Substitutions in a nanobody directed at an anti-sigma factor antagonist

The target was an anti-sigma factor antagonist from Actinomycetes.

Target sequence: MSPLTTTHHATATGPVLRVGGDLDYEHAPALREHVERVVLTPGQCLTVDLSDLQFCDSSGITALLAARRHTQAAGAALVLAHVPANTLRILAIVGLDQVFTIHPGSGTV

Starting nanobody, numbered sequentially like the target: QVQLQESGGGLVQAGGSLRLSCAASGRTSSIFTMGWFRQAPGKEREFVAAVIWSIGFRYNADSVKGRFTISRDNAKNTVSLQMNSLKPEDTAVYYCAAVPVDPGTGLHGPYWGQGTQVTVSS

Here is the predicted structure of the unmutated complex.
Amino acid sequence: MSPLTTTHHATATGPVLRVGGDLDYEHAPALREHVERVVLTPGQCLTVDLSDLQFCDSSGITALLAARRHTQAAGAALVLAHVPANTLRILAIVGLDQVFTIHPGSGTV
Amino acid sequence: QVQLQESGGGLVQAGGSLRLSCAASGRTSSIFTMGWFRQAPGKEREFVAAVIWSIGFRYNADSVKGRFTISRDNAKNTVSLQMNSLKPEDTAVYYCAAVPVDPGTGLHGPYWGQGTQVTVSS
């Protein structure tokens, strides 16, 4: 079981939030709290980089939806990047791959 | 473990409306999301709309946004799809789907209904 790690940095188009470890029931609140600390202005894009994500379940998916709602309330967009193949499969099962904007490189390296 | 029963399909003229309903029975307390997919002849099954059961979050495909509305009746374990401004392109078999989650082991399924035909004539 990997503890959740969350860090972010600014870029020209908006912040990049890197999420690693296990995104599950226990750790989902920490993600939500971090997203609330990210400064977003209208027209920016929050990129959620999932390259280090080890596990994601239904609680994790719900936390990502909460992050999306937060960015939309700020007038910004949310993009998922480097989504692991297993997580992408789960999103497709529930139809949420149609809701999230997912960077083309997801499901691979 | 989850059984789904659709109703409300039929034939309607373009511009018309239909309301689909899907009732879940069996192990319904474990449902994470419930919604609708559709399959037109010669095409793959595609997502239409769904709701995250526990939080009531509703979402739909862009192709039906503004025309279709999903709603939930938690007391009856039922989702409904109100379809307005129907087009011939909406002609398909509509399938109810449920995706349960088990504690500790995660999502499984989906479970599918038998489907209900929606035909939109010009």

All structures and outcomes described here were computed predictions rather than laboratory measurements.

The first candidate, F32->P in the binder's CDR1, was predicted to weaken binding greatly. F32 had rested against S58, I61 and V94 on the target's helices, whereas the proline variant could not be placed reliably. Proline offers far less nonpolar surface and restricts the backbone, and either change could have been responsible.

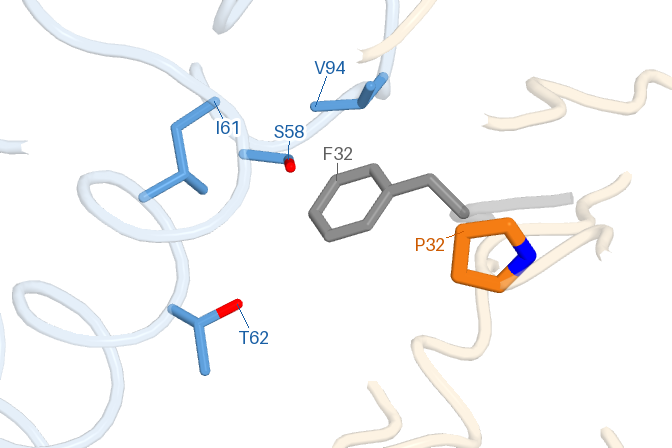
F32->P overlaid on the earlier pose near target S58, I61, T62 and V94, with the old side chain gray, the new one orange and target residues blue. In every panel, a dashed line is a polar contact in that particular model; the text goes by what most predictions agree on, which may be fewer bonds.

Relative to the starting design, V101->A in CDR3 was expected to bind better, and it became the best design so far. Both valine and alanine only grazed target S58, so the contacts did not explain the gain.

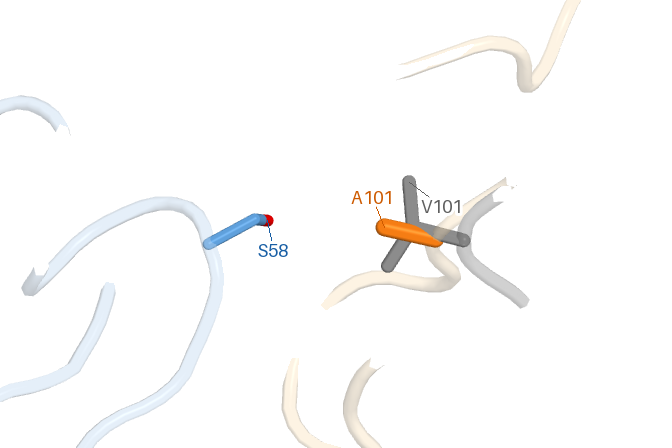
V101->A beside target S58.

With Y59->I in CDR2, the binder was predicted to hold the target much less avidly. Y59 had formed a hydrogen bond to the backbone of target V94 and packed against V94, G95, L96 and V99. Isoleucine kept the last three, and binder I52 gained contact with L96, but both interactions with V94 disappeared. Nonpolar packing alone was apparently a poor substitute.

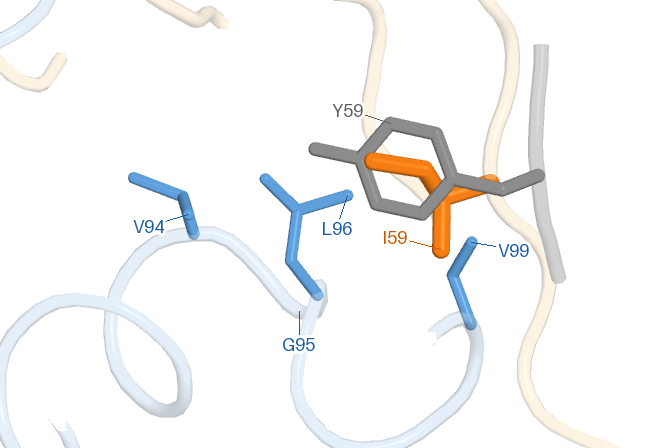
Y59->I with target V94, G95, L96 and V99.

Carrying G106->N in CDR3, the binder was expected to bind about as well as the best design so far, and the substitution was not kept. Glycine had brushed target D57, while asparagine lay against I90. A polar amide may have gained little from that hydrophobic neighbor.

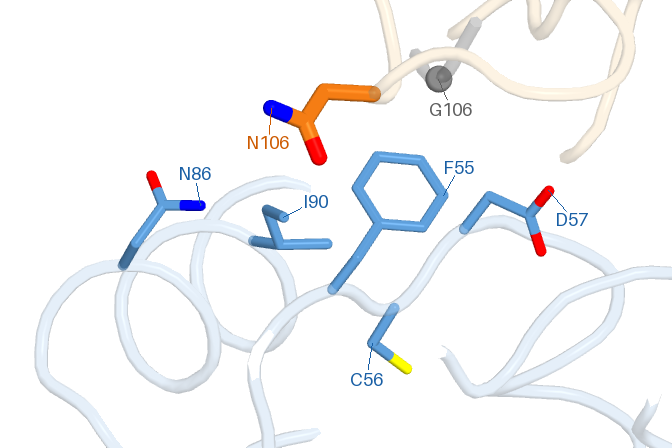
G106->N with target F55, C56, D57, N86 and I90.

The Y59->F variant, built from the best design so far, was the weaker binder in the prediction. Phenylalanine still packed on target G95, L96 and V99 but lost both the hydrogen bond and the packing at V94. Since only the hydroxyl had been removed, that group evidently mattered. The loss was smaller than with isoleucine, suggesting that the ring contributed too.

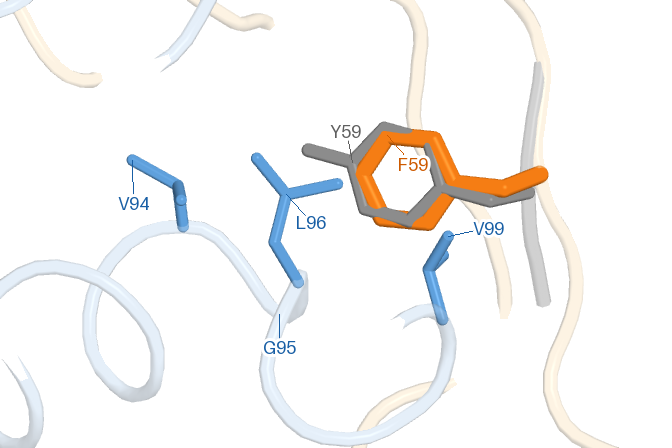
Y59->F with target V94, G95, L96 and V99.

For Y59->L, predicted binding became much worse. The binder shifted, and leucine met target L65 in place of all the tyrosine's partners. In the binder's framework, F37 reached target G95, and F47 gained packing on target V99 and a backbone hydrogen bond to Q98, while binder F57 lost its contact with that valine. The new contacts did not appear to make up for the tyrosine.

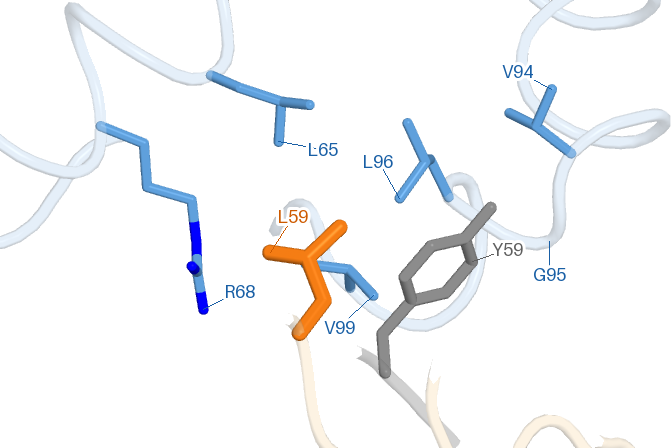
Y59->L with target L65, R68, V94, G95, L96 and V99.

T33->E in CDR1 weakened predicted binding severely. The small threonine had sat against target V94, and with glutamate no dependable arrangement of the complex emerged. A longer, charged side chain was probably hard to accommodate against a nonpolar valine.

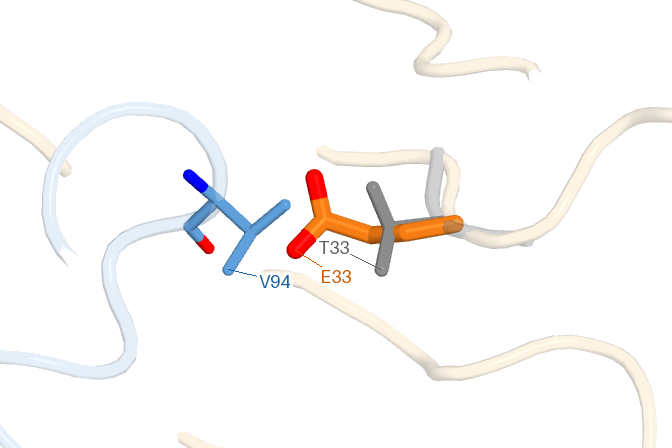
T33->E beside target V94.

Relative to the best design so far, Y59->K was expected to bind far worse. The tyrosine's contacts from target V94 to V99 gave way to an uncertain placement of the binder. Lysine can donate hydrogen bonds, but it lacks a rigid ring and would have brought a charge onto a largely hydrophobic patch.

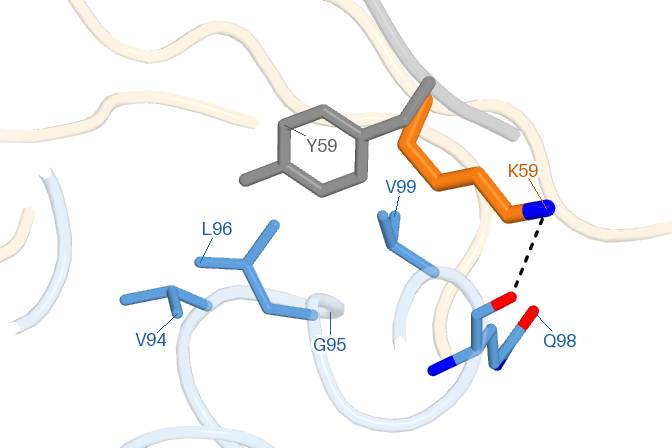
Y59->K with target V94, G95, L96, Q98 and V99.

With T33->D, the modelled binder held the target much less avidly. No trustworthy pose remained to compare with threonine's packing on target V94. Aspartate is shorter than glutamate yet also fared very poorly, which pointed to the negative charge, or the loss of threonine's branched shape, more than to length.

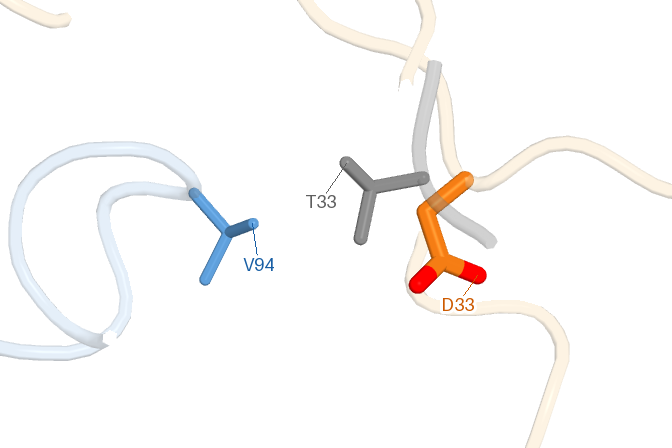
T33->D overlaid on the earlier pose beside target V94.

Carrying F57->L in CDR2, the binder was predicted to bind better, and it joined A101 in the new best design so far. Phenylalanine had packed on target L65 and V99, whereas leucine lay against L65 and R69. Binder F47 gained a backbone hydrogen bond to Q98 and packing on target V99, and binder I52 reached target T62. Y59 gave up packing on V94 and G95 but kept its hydrogen bond. The smaller hydrophobic side chain may have let the binder settle more favorably against the target's helices.

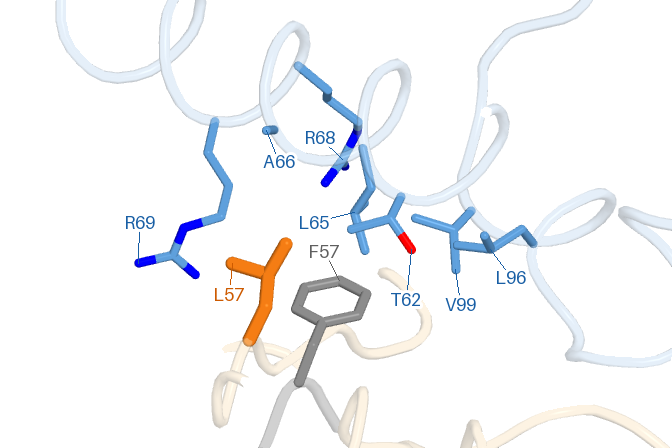
F57->L with target T62, L65, A66, R68, R69, L96 and V99.

The H108->F variant, altered in CDR3, was neither stronger nor weaker in the prediction and was set aside. Neither ring made a persistent contact with the target, so the added hydrophobicity seemingly went unused in this design.

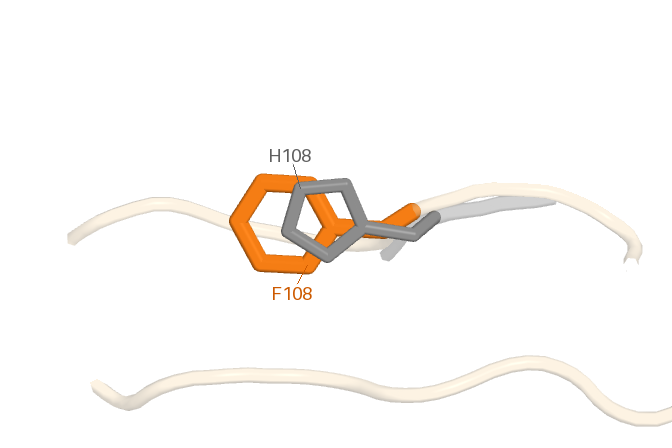
H108->F, with no target residue close enough to be drawn.

For Y59->N, computed binding fell sharply. The tyrosine now packed on target L65 and L96 while still bonding to the V94 backbone, and replacing it left the pose unresolved. Asparagine can form hydrogen bonds but was probably too short to reach that backbone and too polar for the leucines.

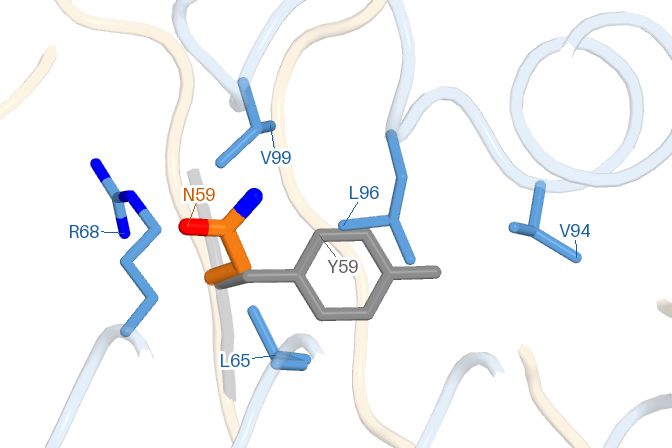
Y59->N overlaid on the earlier pose with target L65, R68, V94, L96 and V99.

G56->D in CDR2 had essentially no effect on predicted binding and was not retained. Neither residue engaged the target consistently. Unlike the aspartate at binder position 33, this one presumably remained in solvent, where its charge cost little.

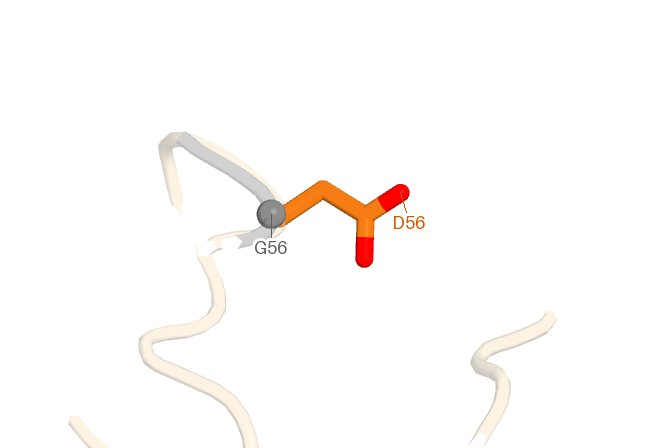
G56->D, with no target residue close enough to be drawn.

Relative to the best design so far, R58->G in CDR2 was expected to bind about the same, and arginine stayed. A backbone hydrogen bond between binder R58 and target R69 disappeared, as did the one between binder F47 and target Q98. Neither seemed essential, in contrast to the bond made by Y59.

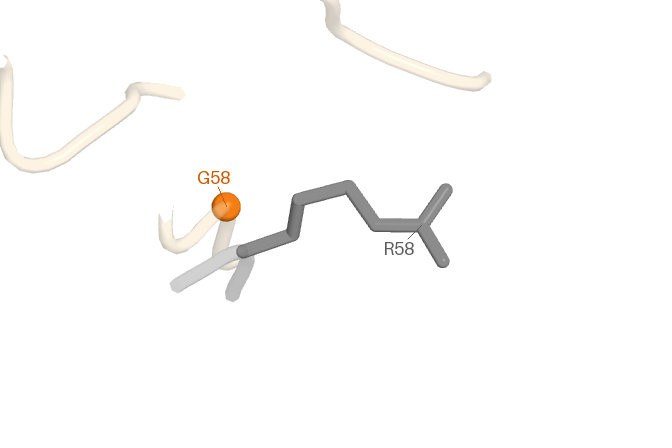
R58->G, with no target residue close enough to be drawn.

With A101->V/H108->F/G109->T, all in CDR3, the binder was predicted to hold the target more avidly, and this candidate became the best design so far. F108 now packed on target S58, I90 and I93, where histidine had made no lasting contact. The restored V101 only grazed S58, as alanine had, and T109 lost glycine's faint contact with I93. An aromatic ring suits the two isoleucines, but H108->F alone had been neutral. Its neighbors may have helped to position it, and the gain could be assigned only to the combination.

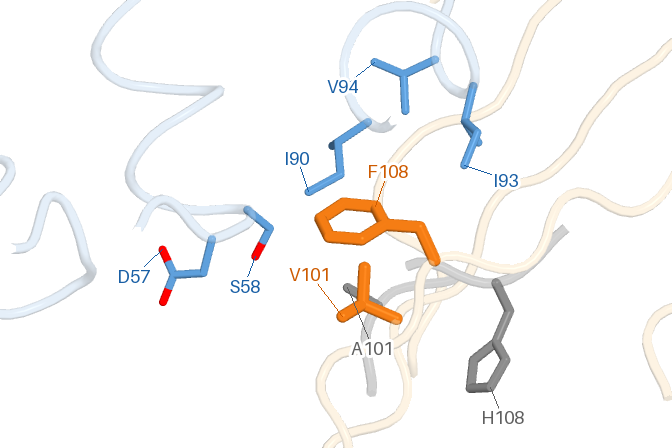
H108->F and A101->V with target D57, S58, I90, I93 and V94.

Carrying I52->N in CDR2, the binder was expected to bind worse than the best design so far. Isoleucine had packed on target T62, whereas asparagine lay against L65. Binder I55 took over the T62 contact, Y59 reached target V99, and V101 packed on target S58. Despite these additions, a polar amide beside a leucine was probably less favorable than the original nonpolar side chain.

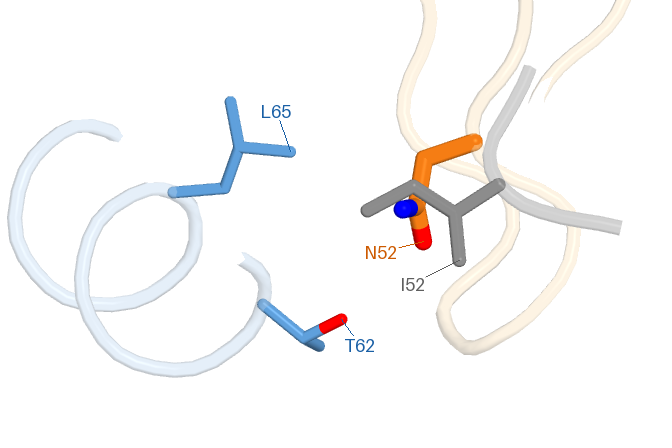
I52->N with target T62 and L65.

The L57->F/P100->A/F108->R variant, altered in CDR2 and CDR3, was the weaker binder in the prediction. F57 added target T62 to the contacts with L65 and R69, and position 100 had no stable contact before or after. R108 kept I90 but lost S58 and I93. Binder S54 gained a hydrogen bond to target S58, and binder D62 a salt bridge to target R68, without offsetting the loss. Reduced hydrophobic packing at 108, the reversal at 57 and a loosened loop at 100 were all plausible causes that could not be separated.

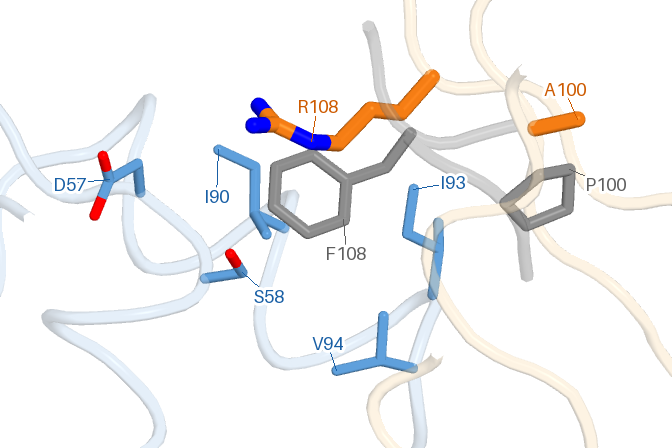
F108->R and P100->A with target D57, S58, I90, I93 and V94.

For F32->R, predicted binding became far worse. The ring's packing on target S58, I61 and V94 was replaced by no credible pose. Arginine is large and does not constrain the backbone as proline does, so the two results together suggested a need for a bulky nonpolar side chain.

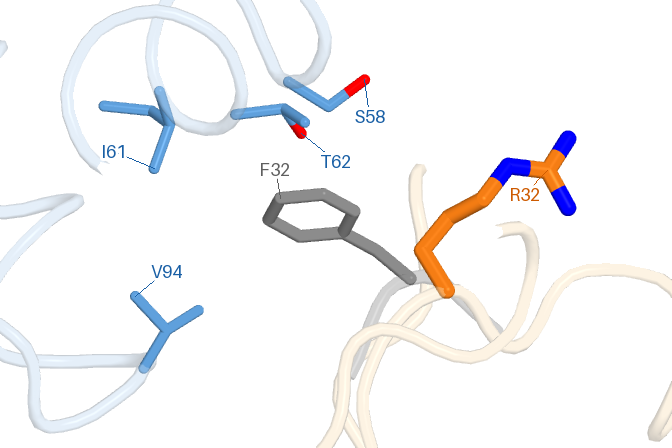
F32->R overlaid on the earlier pose with target S58, I61, T62 and V94.

Y59->R greatly weakened predicted binding. Arginine abandoned the tyrosine's contacts with target L65, L96 and V94, instead packing on Q98 and hydrogen bonding to its backbone. As the binder shifted, its I52, L57 and V101 gained target L96, V99 and S58 respectively, while its F32, F37 and F47 lost target S58, G95 and V99. A backbone hydrogen bond at another site evidently could not replace the tyrosine's fit.

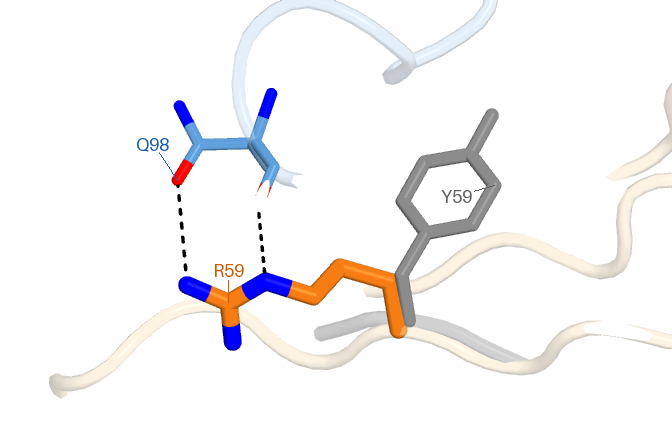
Y59->R beside target Q98, with the earlier binder overlaid on the new pose.

The best design overall was the one produced by A101->V/H108->F/G109->T. Because position 101 had returned to valine, it differed from the start by F57->L/H108->F/G109->T. It was predicted to bind far better than the starting design, with a confidently modelled interface.

Final sequence: QVQLQESGGGLVQAGGSLRLSCAASGRTSSIFTMGWFRQAPGKEREFVAAVIWSIGLRYNADSVKGRFTISRDNAKNTVSLQMNSLKPEDTAVYYCAAVPVDPGTGLFTPYWGQGTQVTVSS

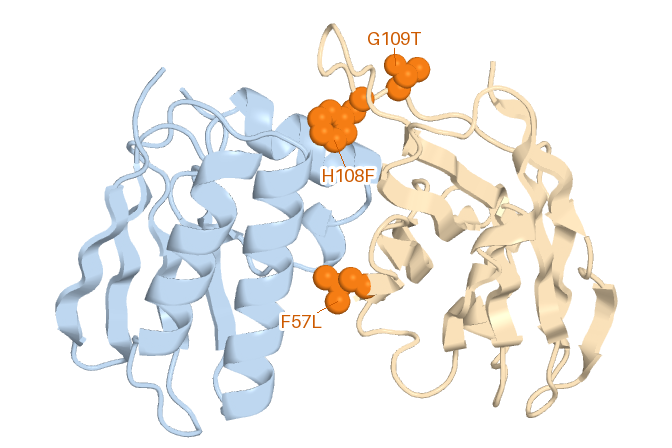
The final complex, with the target pale blue, the binder pale orange and side chains differing from the start as orange spheres.

Taken together, the predictions favored nonpolar coverage of the target's helical surface, anchored by a hydrogen bond to the V94 backbone. Binder position 59 called for tyrosine, whose ring met target L65 and L96 and whose hydroxyl could supply that bond; every replacement tried was worse. Position 32 favored a bulky hydrophobic ring against target I61 and V94, and position 33 a small, uncharged threonine against V94. Isoleucine was preferred to asparagine at 52, and leucine to phenylalanine at 57. Phenylalanine at 108 covered target I90 and I93 when accompanied by V101 and T109. Binder F37 and F47 around target G95 and Q98, and binder V99 and P110 on target I93, completed the interface but were not varied.

The predictions tolerated the changes tried at binder positions 56, 58 and 106. They argued against charged residues at 32, 33 and 59, proline at 32, and any exchange of the tyrosine's fit for additional contacts elsewhere.